# Redesigning a minibinder for a Marinimicrobium DUF6795 protein

The target was a DUF6795 domain-containing protein from Marinimicrobium.

Target sequence: MSLFGEKQNIVVASPVEGIITHHGTPAAGAQVEQFLRWKDENGETRTVETDKSGHFLLPVREDEVRISPLSRFVIHQKITVRFQGEETVIWSLGTSHRELYGELGKKPEALHCELTGEPATMELEDGLLYTLCHWN

Starting binder sequence: DIYEEAIEILDYISTDLFAIWIFLKDNFPKNKIVKRVAEKIKFVIFLIYRAQSELEKERQKEKQ

This is the structural model for those sequences.
Amino acid sequence: MSLFGEKQNIVVASPVEGIITHHGTPAAGAQVEQFLRWKDENGETRTVETDKSGHFLLPVREDEVRISPLSRFVIHQKITVRFQGEETVIWSLGTSHRELYGELGKKPEALHCELTGEPATMELEDGLLYTLCHWN
Amino acid sequence: DIYEEAIEILDYISTDLFAIWIFLKDNFPKNKIVKRVAEKIKFVIFLIYRAQSELEKERQKEKQ
Repeated sequence: MSLFGEKQNIVVASPVEGIITHHGTPAAGAQVEQFLRWKDENGETRTVETDKSGHFLLPVREDEVRISPLSRFVIHQKITVRFQGEETVIWSLGTSHRELYGELGKKPEALHCELTGEPATMELEDGLLYTLCHWN
Repeated sequence: DIYEEAIEILDYISTDLFAIWIFLKDNFPKNKIVKRVAEKIKFVIFLIYRAQSELEKERQKEKQ
């Protein structure tokens, strides 16, 4: 059929909004770094800062890409928090979902990431996740 | 620094393994042997995620 995939508008990463705590206290002024790789080897990094309540918002990342019907399209996302001179990976995700809130199959509510917490690994629909975070 | 390089290399490896994991699930959904292979690959990916976290913690100790 076509030698080239059809161009598609995709959601590379849905918005991620939540609260970061350190030993149960809001991690105010933390740097939240999101690394995304979906179309080339280099990927893209975006950084936001938590407010006084430890709240952060990583906005949606959309892109227009060609996806071959003969290959598997995958997205890698890693979120690292820098706080008080320490770096903590709070979220490592591999997924083939490309729709809004497809990563978890729903919009995560009340996302909370305790930097000293115990990490969990879980299988999602067409996804694998390592996280320190909890959500509704 | 050398910890950051190791973590980055592991990022590439885990992403490639994830692509293999999806490929096996999509193309051999009913094959019990291939499902077991996919389970092993999933486990390796999770070990890599945990290993990266451990390397980051060691990196922080080197700064002290």

All structures and binding effects here were predicted by a model rather than measured, so experiments might tell a different story.

## Trial 1: Phenylalanine 18 to histidine, aspartate 26 to tyrosine, isoleucine 45 to valine

In the binder's first helix, Phe18 lay against target Val74, Gly94, Thr95, Gly127 and Leu128, while Asp26 formed a salt bridge with target Arg72. Ile45, in the second helix, touched target Leu128. Under the three replacements, predicted affinity did not move appreciably, and the starting design remained the parent sequence.

His18 kept the same neighbors and added hydrogen bonds to the target backbone, Tyr26 bonded to target Asp126, and Val45 still reached Leu128. The new bonds may have offset the lost salt bridge.

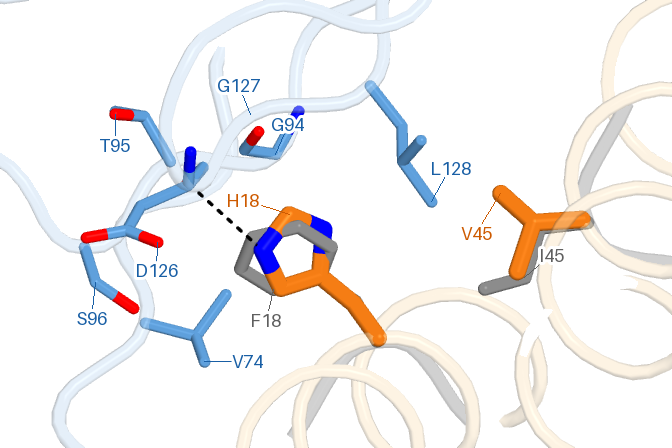
Phenylalanine 18 to histidine and isoleucine 45 to valine near target Val74, Gly94 and Leu128, with old side chains gray, new ones orange and target residues blue. These views use one predicted model apiece and draw its polar contacts as dashes; only those that persist from model to model count as bonds in the text.

## Trial 2: Arginine 59 to tyrosine

Arg59, late in the binder's second helix, made a salt bridge with target Glu87. In comparison to the parent sequence, the binder carrying tyrosine showed a gain in predicted affinity, and the replacement was carried forward.

Tyr59 had no lasting contact with the target, so its own interactions did not explain the gain. Binder Gln52 now met target Lys78, and Ser53 settled against target Val89 and Tyr130, perhaps reflecting a better seating of the helix.

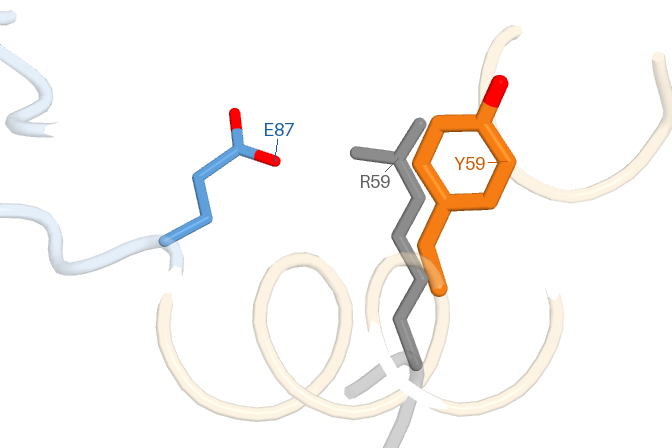
Arginine 59 to tyrosine, shown with target Glu87.

## Trial 3: Tyrosine 49 to asparagine

Midway along the second helix, Tyr49 rested against target Ser92 and Tyr130 and hydrogen-bonded to the backbone of target Gly94. The asparagine variant was predicted to bind far less tightly than the parent sequence and was dropped.

Asn49 bonded to Ser92 and still touched Tyr130. A small amide probably could not cover these target strands as the aromatic ring had.

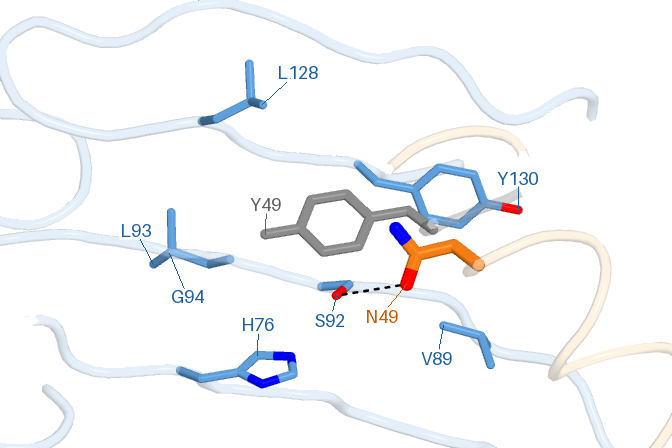
Tyrosine 49 to asparagine, with target Ser92, Gly94 and Tyr130.

## Trial 4: Tyrosine 12 to histidine

Tyr12, in the first helix, leaned on target Arg37 and Glu41, with a hydrogen bond to the latter's backbone. For the histidine variant, the modelled strength of binding persisted, and the parent sequence stayed as it was.

His12 preserved the Arg37 contact and the backbone bond while adding a bond to the Glu41 side chain. Either polar ring seemed able to do this job.

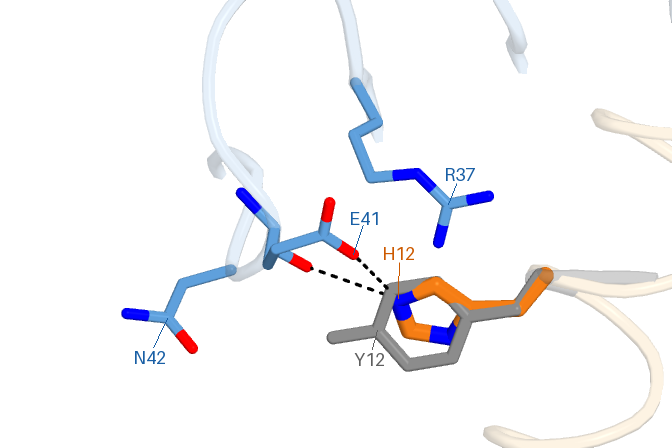
Tyrosine 12 to histidine, beside target Arg37 and Glu41.

## Trial 5: Phenylalanine 18 to tyrosine

This replacement added a hydroxyl to the binder ring nestled among target Val74, Gly94, Thr95, Gly127 and Leu128. The variant lost predicted affinity, so Phe18 stayed.

Tyr18 made hydrogen bonds to target Ser96 and the Asp126 backbone, but binder Ala19 lost touch with Val74. Since histidine had been tolerated alongside other replacements, the extra length was a likelier problem than polarity alone.

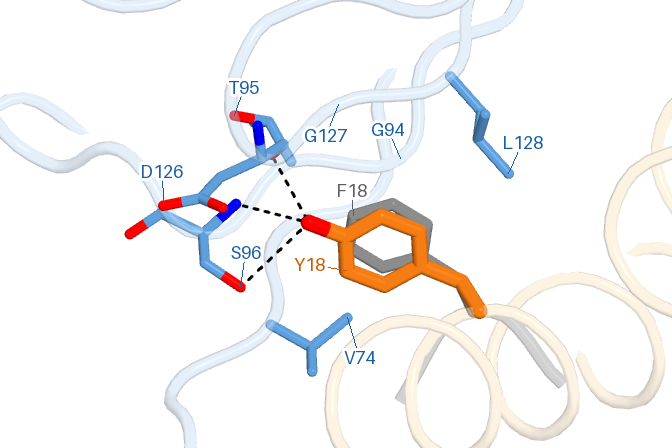
Phenylalanine 18 to tyrosine, among target Val74, Ser96 and Asp126.

## Trial 6: Isoleucine 22 to leucine, aspartate 26 to glutamine, glutamine 60 to alanine

In the first helix, Ile22 touched target Arg72 and Asp126, and Asp26 paired with that arginine while sitting near the like-charged Asp126. In the second, Gln60 lay along target Gly85, Glu86 and Glu87. Under these replacements, computed affinity moved upward, and all three entered the parent sequence.

Leu22 retained only the Asp126 contact, Gln26 just grazed that residue, and Ala60 still met both glutamates. Relief of the repulsion between aspartates may have outweighed the lost salt bridge, although this trial could not assign credit to any one change.

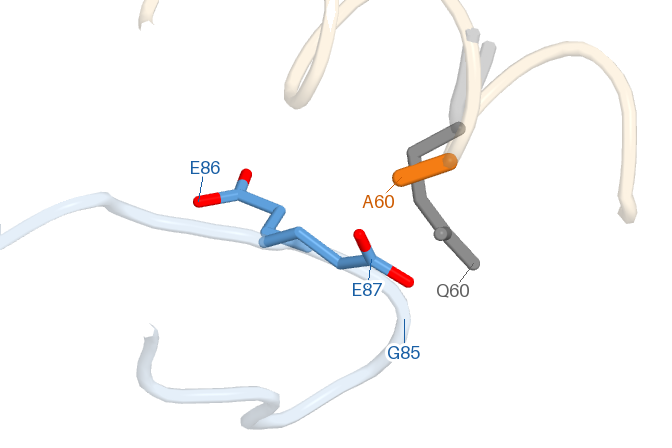
Glutamine 60 to alanine, alongside target Gly85, Glu86 and Glu87.

## Trial 7: Tyrosine 49 to arginine

The ring of binder Tyr49 still sat against target Ser92 and Tyr130. Compared with the parent sequence, the binder carrying arginine showed a large loss of predicted affinity and was set aside.

Arg49 touched target Ser92, Leu93 and Tyr130 and hydrogen-bonded to Ser92 and the Leu128 backbone. Those bonds probably failed to repay the cost of taking a flexible, charged side chain out of water.

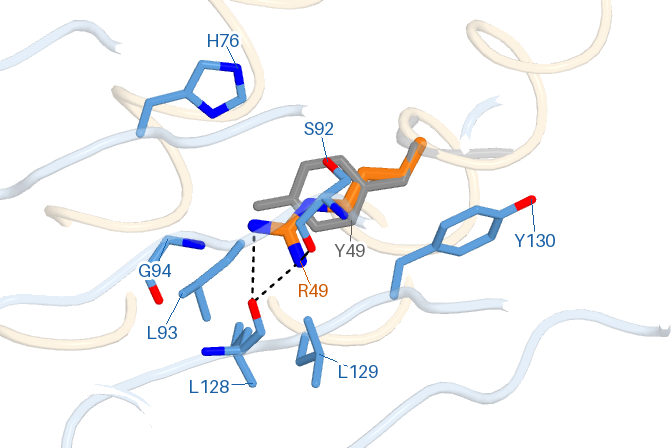
Tyrosine 49 to arginine, with target Ser92, Leu93, Leu128 and Tyr130.

## Trial 8: Glutamate 56 to histidine

Glu56, in the second helix, touched target Val89 and formed a salt bridge with target Lys78, but also lay near the negative target Glu87. The histidine variant was expected to bind more tightly than the parent sequence, and it took over that role.

His56 hydrogen-bonded to Lys78 and rested against Glu87 and Val89. A mostly neutral ring plausibly suited this spot between opposite charges, engaging both without repelling either.

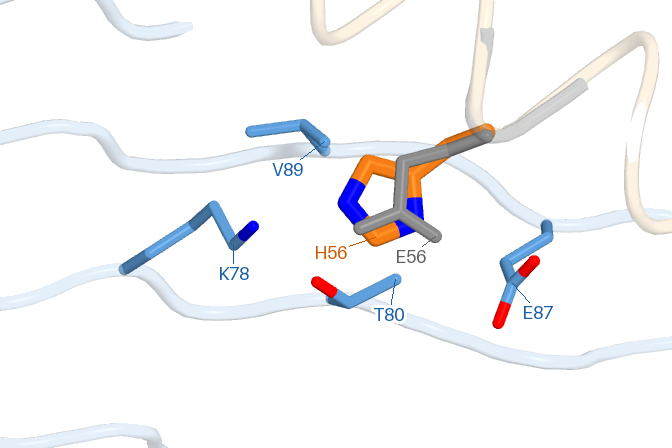
Glutamate 56 to histidine, near target Lys78, Glu87 and Val89.

## Trial 9: Histidine 56 to arginine

Arginine next replaced the binder histidine that contacted target Lys78, Glu87 and Val89. For this variant, the predicted strength of binding shrank, and His56 was retained.

Arg56 gained a salt bridge to Glu87 and reached target Thr80, but gave up the hydrogen bond to Lys78. A positive charge near that lysine may have cost more than the new pairing returned.

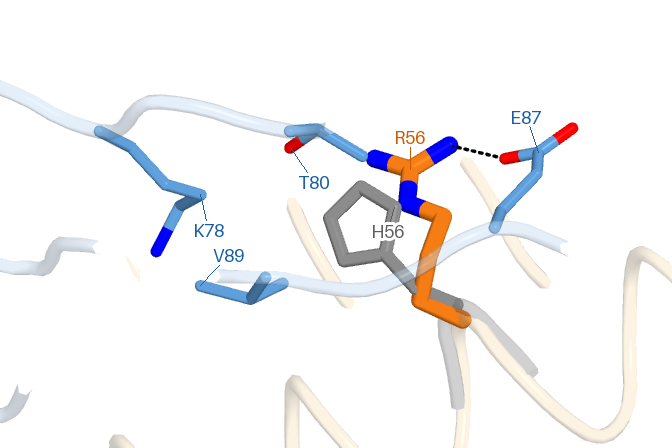
Histidine 56 to arginine, with target Lys78, Thr80, Glu87 and Val89.

## Trial 10: Tyrosine 49 to glutamate

Here an acidic side chain replaced the binder ring adjoining target Ser92 and Tyr130. The variant lost a great deal of modelled affinity and was discarded.

Like asparagine, Glu49 bonded to Ser92 and touched Tyr130, and binder Phe18 again lost contact with target Val74. With neutral, positive and negative replacements all faring badly, the missing ring was the likeliest common cause.

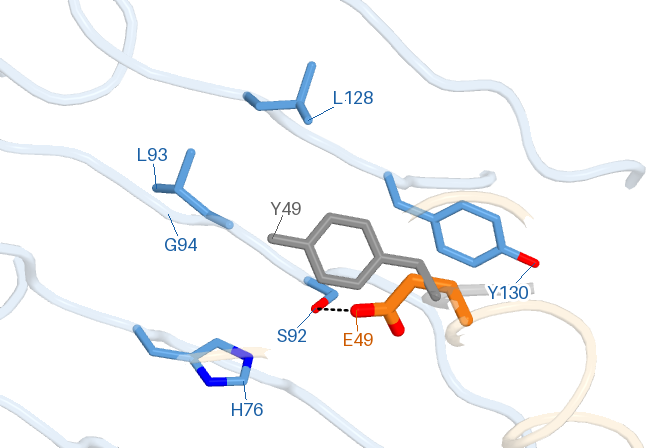
Tyrosine 49 to glutamate, shown with target His76, Ser92 and Tyr130.

## Trial 11: Leucine 22 to isoleucine

Binder Leu22, which touched target Asp126, was returned to its original identity. Under this replacement, predicted affinity was essentially unmoved, and leucine stayed.

Ile22 recovered the contact with target Arg72 to no clear benefit. This suggested that the gain in trial 6 had come from position 26, position 60 or both.

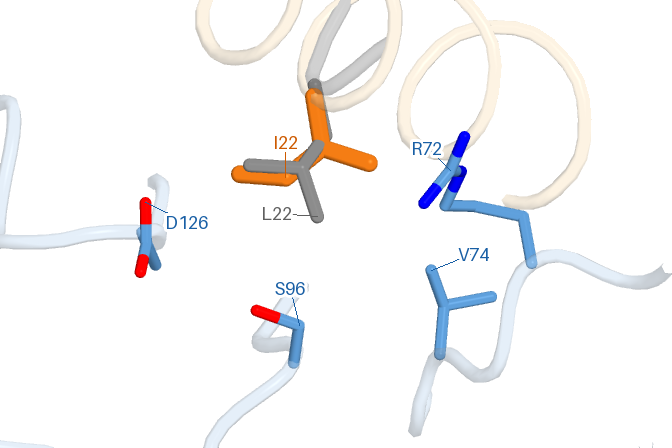
Leucine 22 to isoleucine, near target Arg72 and Asp126.

## Trial 12: Histidine 56 to lysine

Binder His56 was hydrogen-bonded to target Lys78 and flanked by target Glu87 and Val89. Relative to the parent sequence, the binder carrying lysine showed a loss of computed affinity and was not kept.

Lys56 touched target Thr80 and Val89 but engaged neither charged neighbor. As with arginine, a positive side chain appeared to be a poor partner for Lys78.

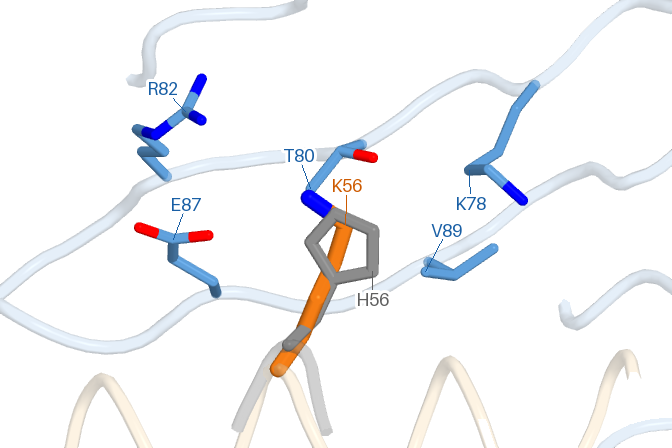
Histidine 56 to lysine, among target Lys78, Thr80, Glu87 and Val89.

## Trial 13: Serine 53 to leucine

The small Ser53 of the second helix was tucked against target Val89 and Tyr130. The leucine variant was predicted to bind less tightly than the parent sequence, so serine remained.

Despite its size, Leu53 only brushed target Val89, Pro119 and Tyr130, and binder Phe46 lost contact with target Met122. The site may have been too shallow for the added bulk.

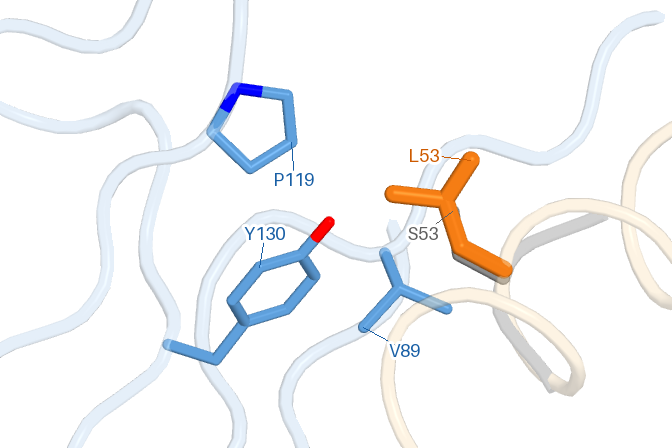
Serine 53 to leucine, with target Val89, Pro119 and Tyr130.

## Trial 14: Phenylalanine 23 to leucine

Phe23, in the first helix, made only glancing contact with target Arg72. For the leucine variant, the predicted strength of binding held roughly steady, leaving the parent sequence unchanged.

Leu23 sat more fully against the arginine, but this contact apparently contributed little.

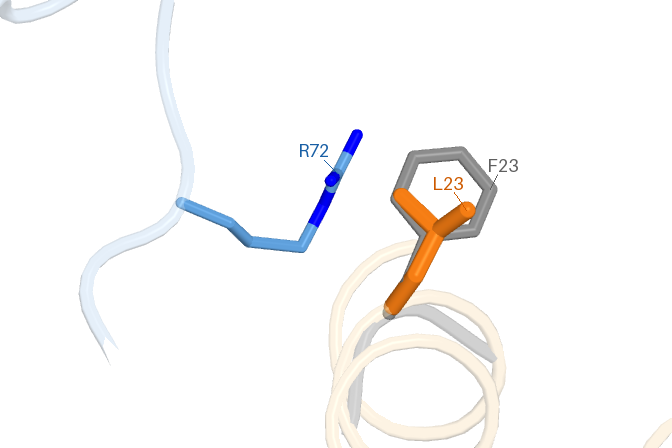
Phenylalanine 23 to leucine, beside target Arg72.

## Trial 15: Arginine 50 to alanine

Arg50, in the second helix, lay against target Tyr130. The alanine variant kept about the same modelled affinity and was not adopted.

Ala50 still touched Tyr130, suggesting that the part of the side chain nearest the backbone was enough and the charged tip was dispensable.

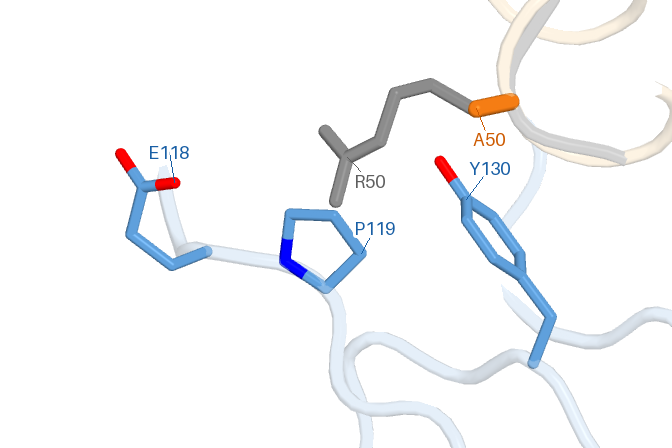
Arginine 50 to alanine, near target Glu118, Pro119 and Tyr130.

## Trial 16: Phenylalanine 46 to glutamine, tyrosine 59 to phenylalanine, glutamine 64 to glutamate

In the second helix, Phe46 covered target Thr121, Met122 and Leu128, while Tyr59 skimmed target Glu87. The binder's terminal Gln64 bonded to the backbone of target Gly85. Under these replacements, predicted affinity moved sharply downward, and none was kept.

Gln46 reached only Thr121, Phe59 had no stable partner, and Glu64 lost the backbone bond. Removing the ring from the hydrophobic Met122 and Leu128 patch was the most plausible cause, though that change was never tested alone.

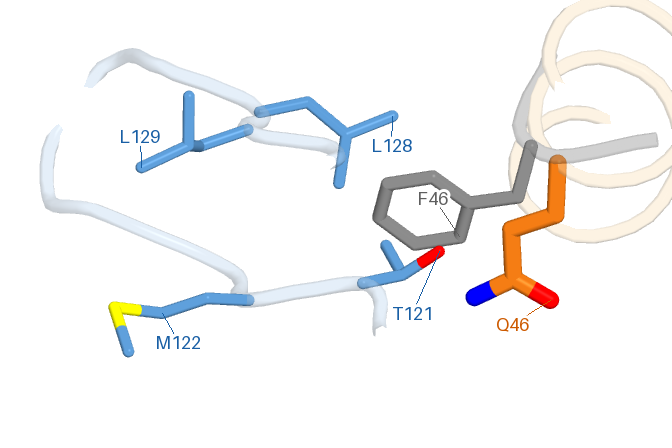
Phenylalanine 46 to glutamine, with target Thr121, Met122 and Leu128.

## Trial 17: Aspartate 11 to glutamate, alanine 19 to tyrosine, lysine 42 to proline

In the first helix, Asp11 touched target Phe35, bonded to target His76 and paired with target Lys78, while Ala19 met target Val74. In the second, Lys42 touched target Leu128 and formed a salt bridge with target Glu123. Against the parent sequence, this variant showed a loss of predicted affinity and was dropped.

Glu11 kept its salt bridge but lost His76, Tyr19 added contact with target Arg72, and Pro42 lost Glu123. Proline also tends to disrupt helices, making it a reasonable suspect, but the three effects could not be separated.

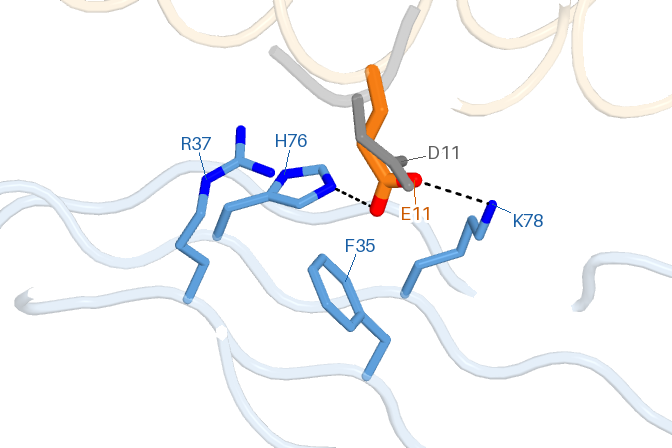
Aspartate 11 to glutamate, near target Phe35, His76 and Lys78.

## The final design

The best design emerged from trial 8 and was predicted to bind far better than the start. It combined arginine 59 to tyrosine, isoleucine 22 to leucine, aspartate 26 to glutamine, glutamine 60 to alanine and glutamate 56 to histidine.

Final binder sequence: DIYEEAIEILDYISTDLFAIWLFLKQNFPKNKIVKRVAEKIKFVIFLIYRAQSELHKEYAKEKQ

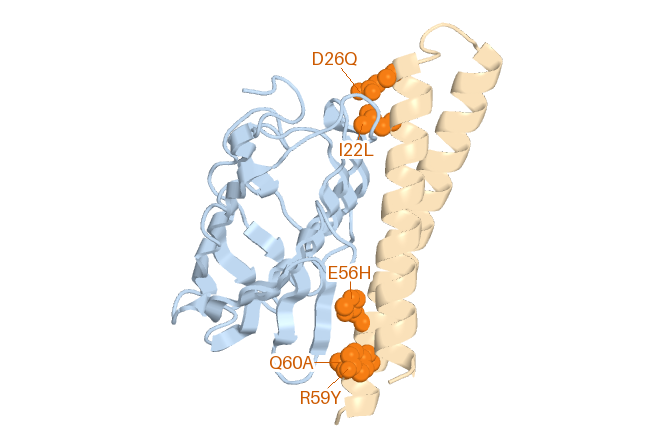
The final complex, with the target pale blue, the binder pale orange and side chains that differ from the start as orange spheres.

## What this target wants from a binder

The predictions favored aromatic rings across the target's strands. The clearest case was binder Tyr49, against target Ser92 and Tyr130. Phe18 suited the site around target Val74 and Gly94, and Phe46 probably mattered over target Met122 and Leu128. Nearby, position 53 did better with a small serine than with leucine.

Among the target's charges, the predictions favored largely neutral partners, especially His56 between target Lys78 and Glu87. Tyrosine outperformed arginine at binder position 59, and Gln26 and Ala60 were supported only as a group. Binder positions 12, 22, 23 and 50 tolerated the alternatives tried.

The models argued against removing the ring at 49, lengthening the one at 18, placing either charge at 56 and, less certainly, putting proline in the second helix. Extra hydrogen bonds and salt bridges did not reliably raise predicted affinity, which seemed to depend more on a side chain fitting its site and suiting all its charged neighbors.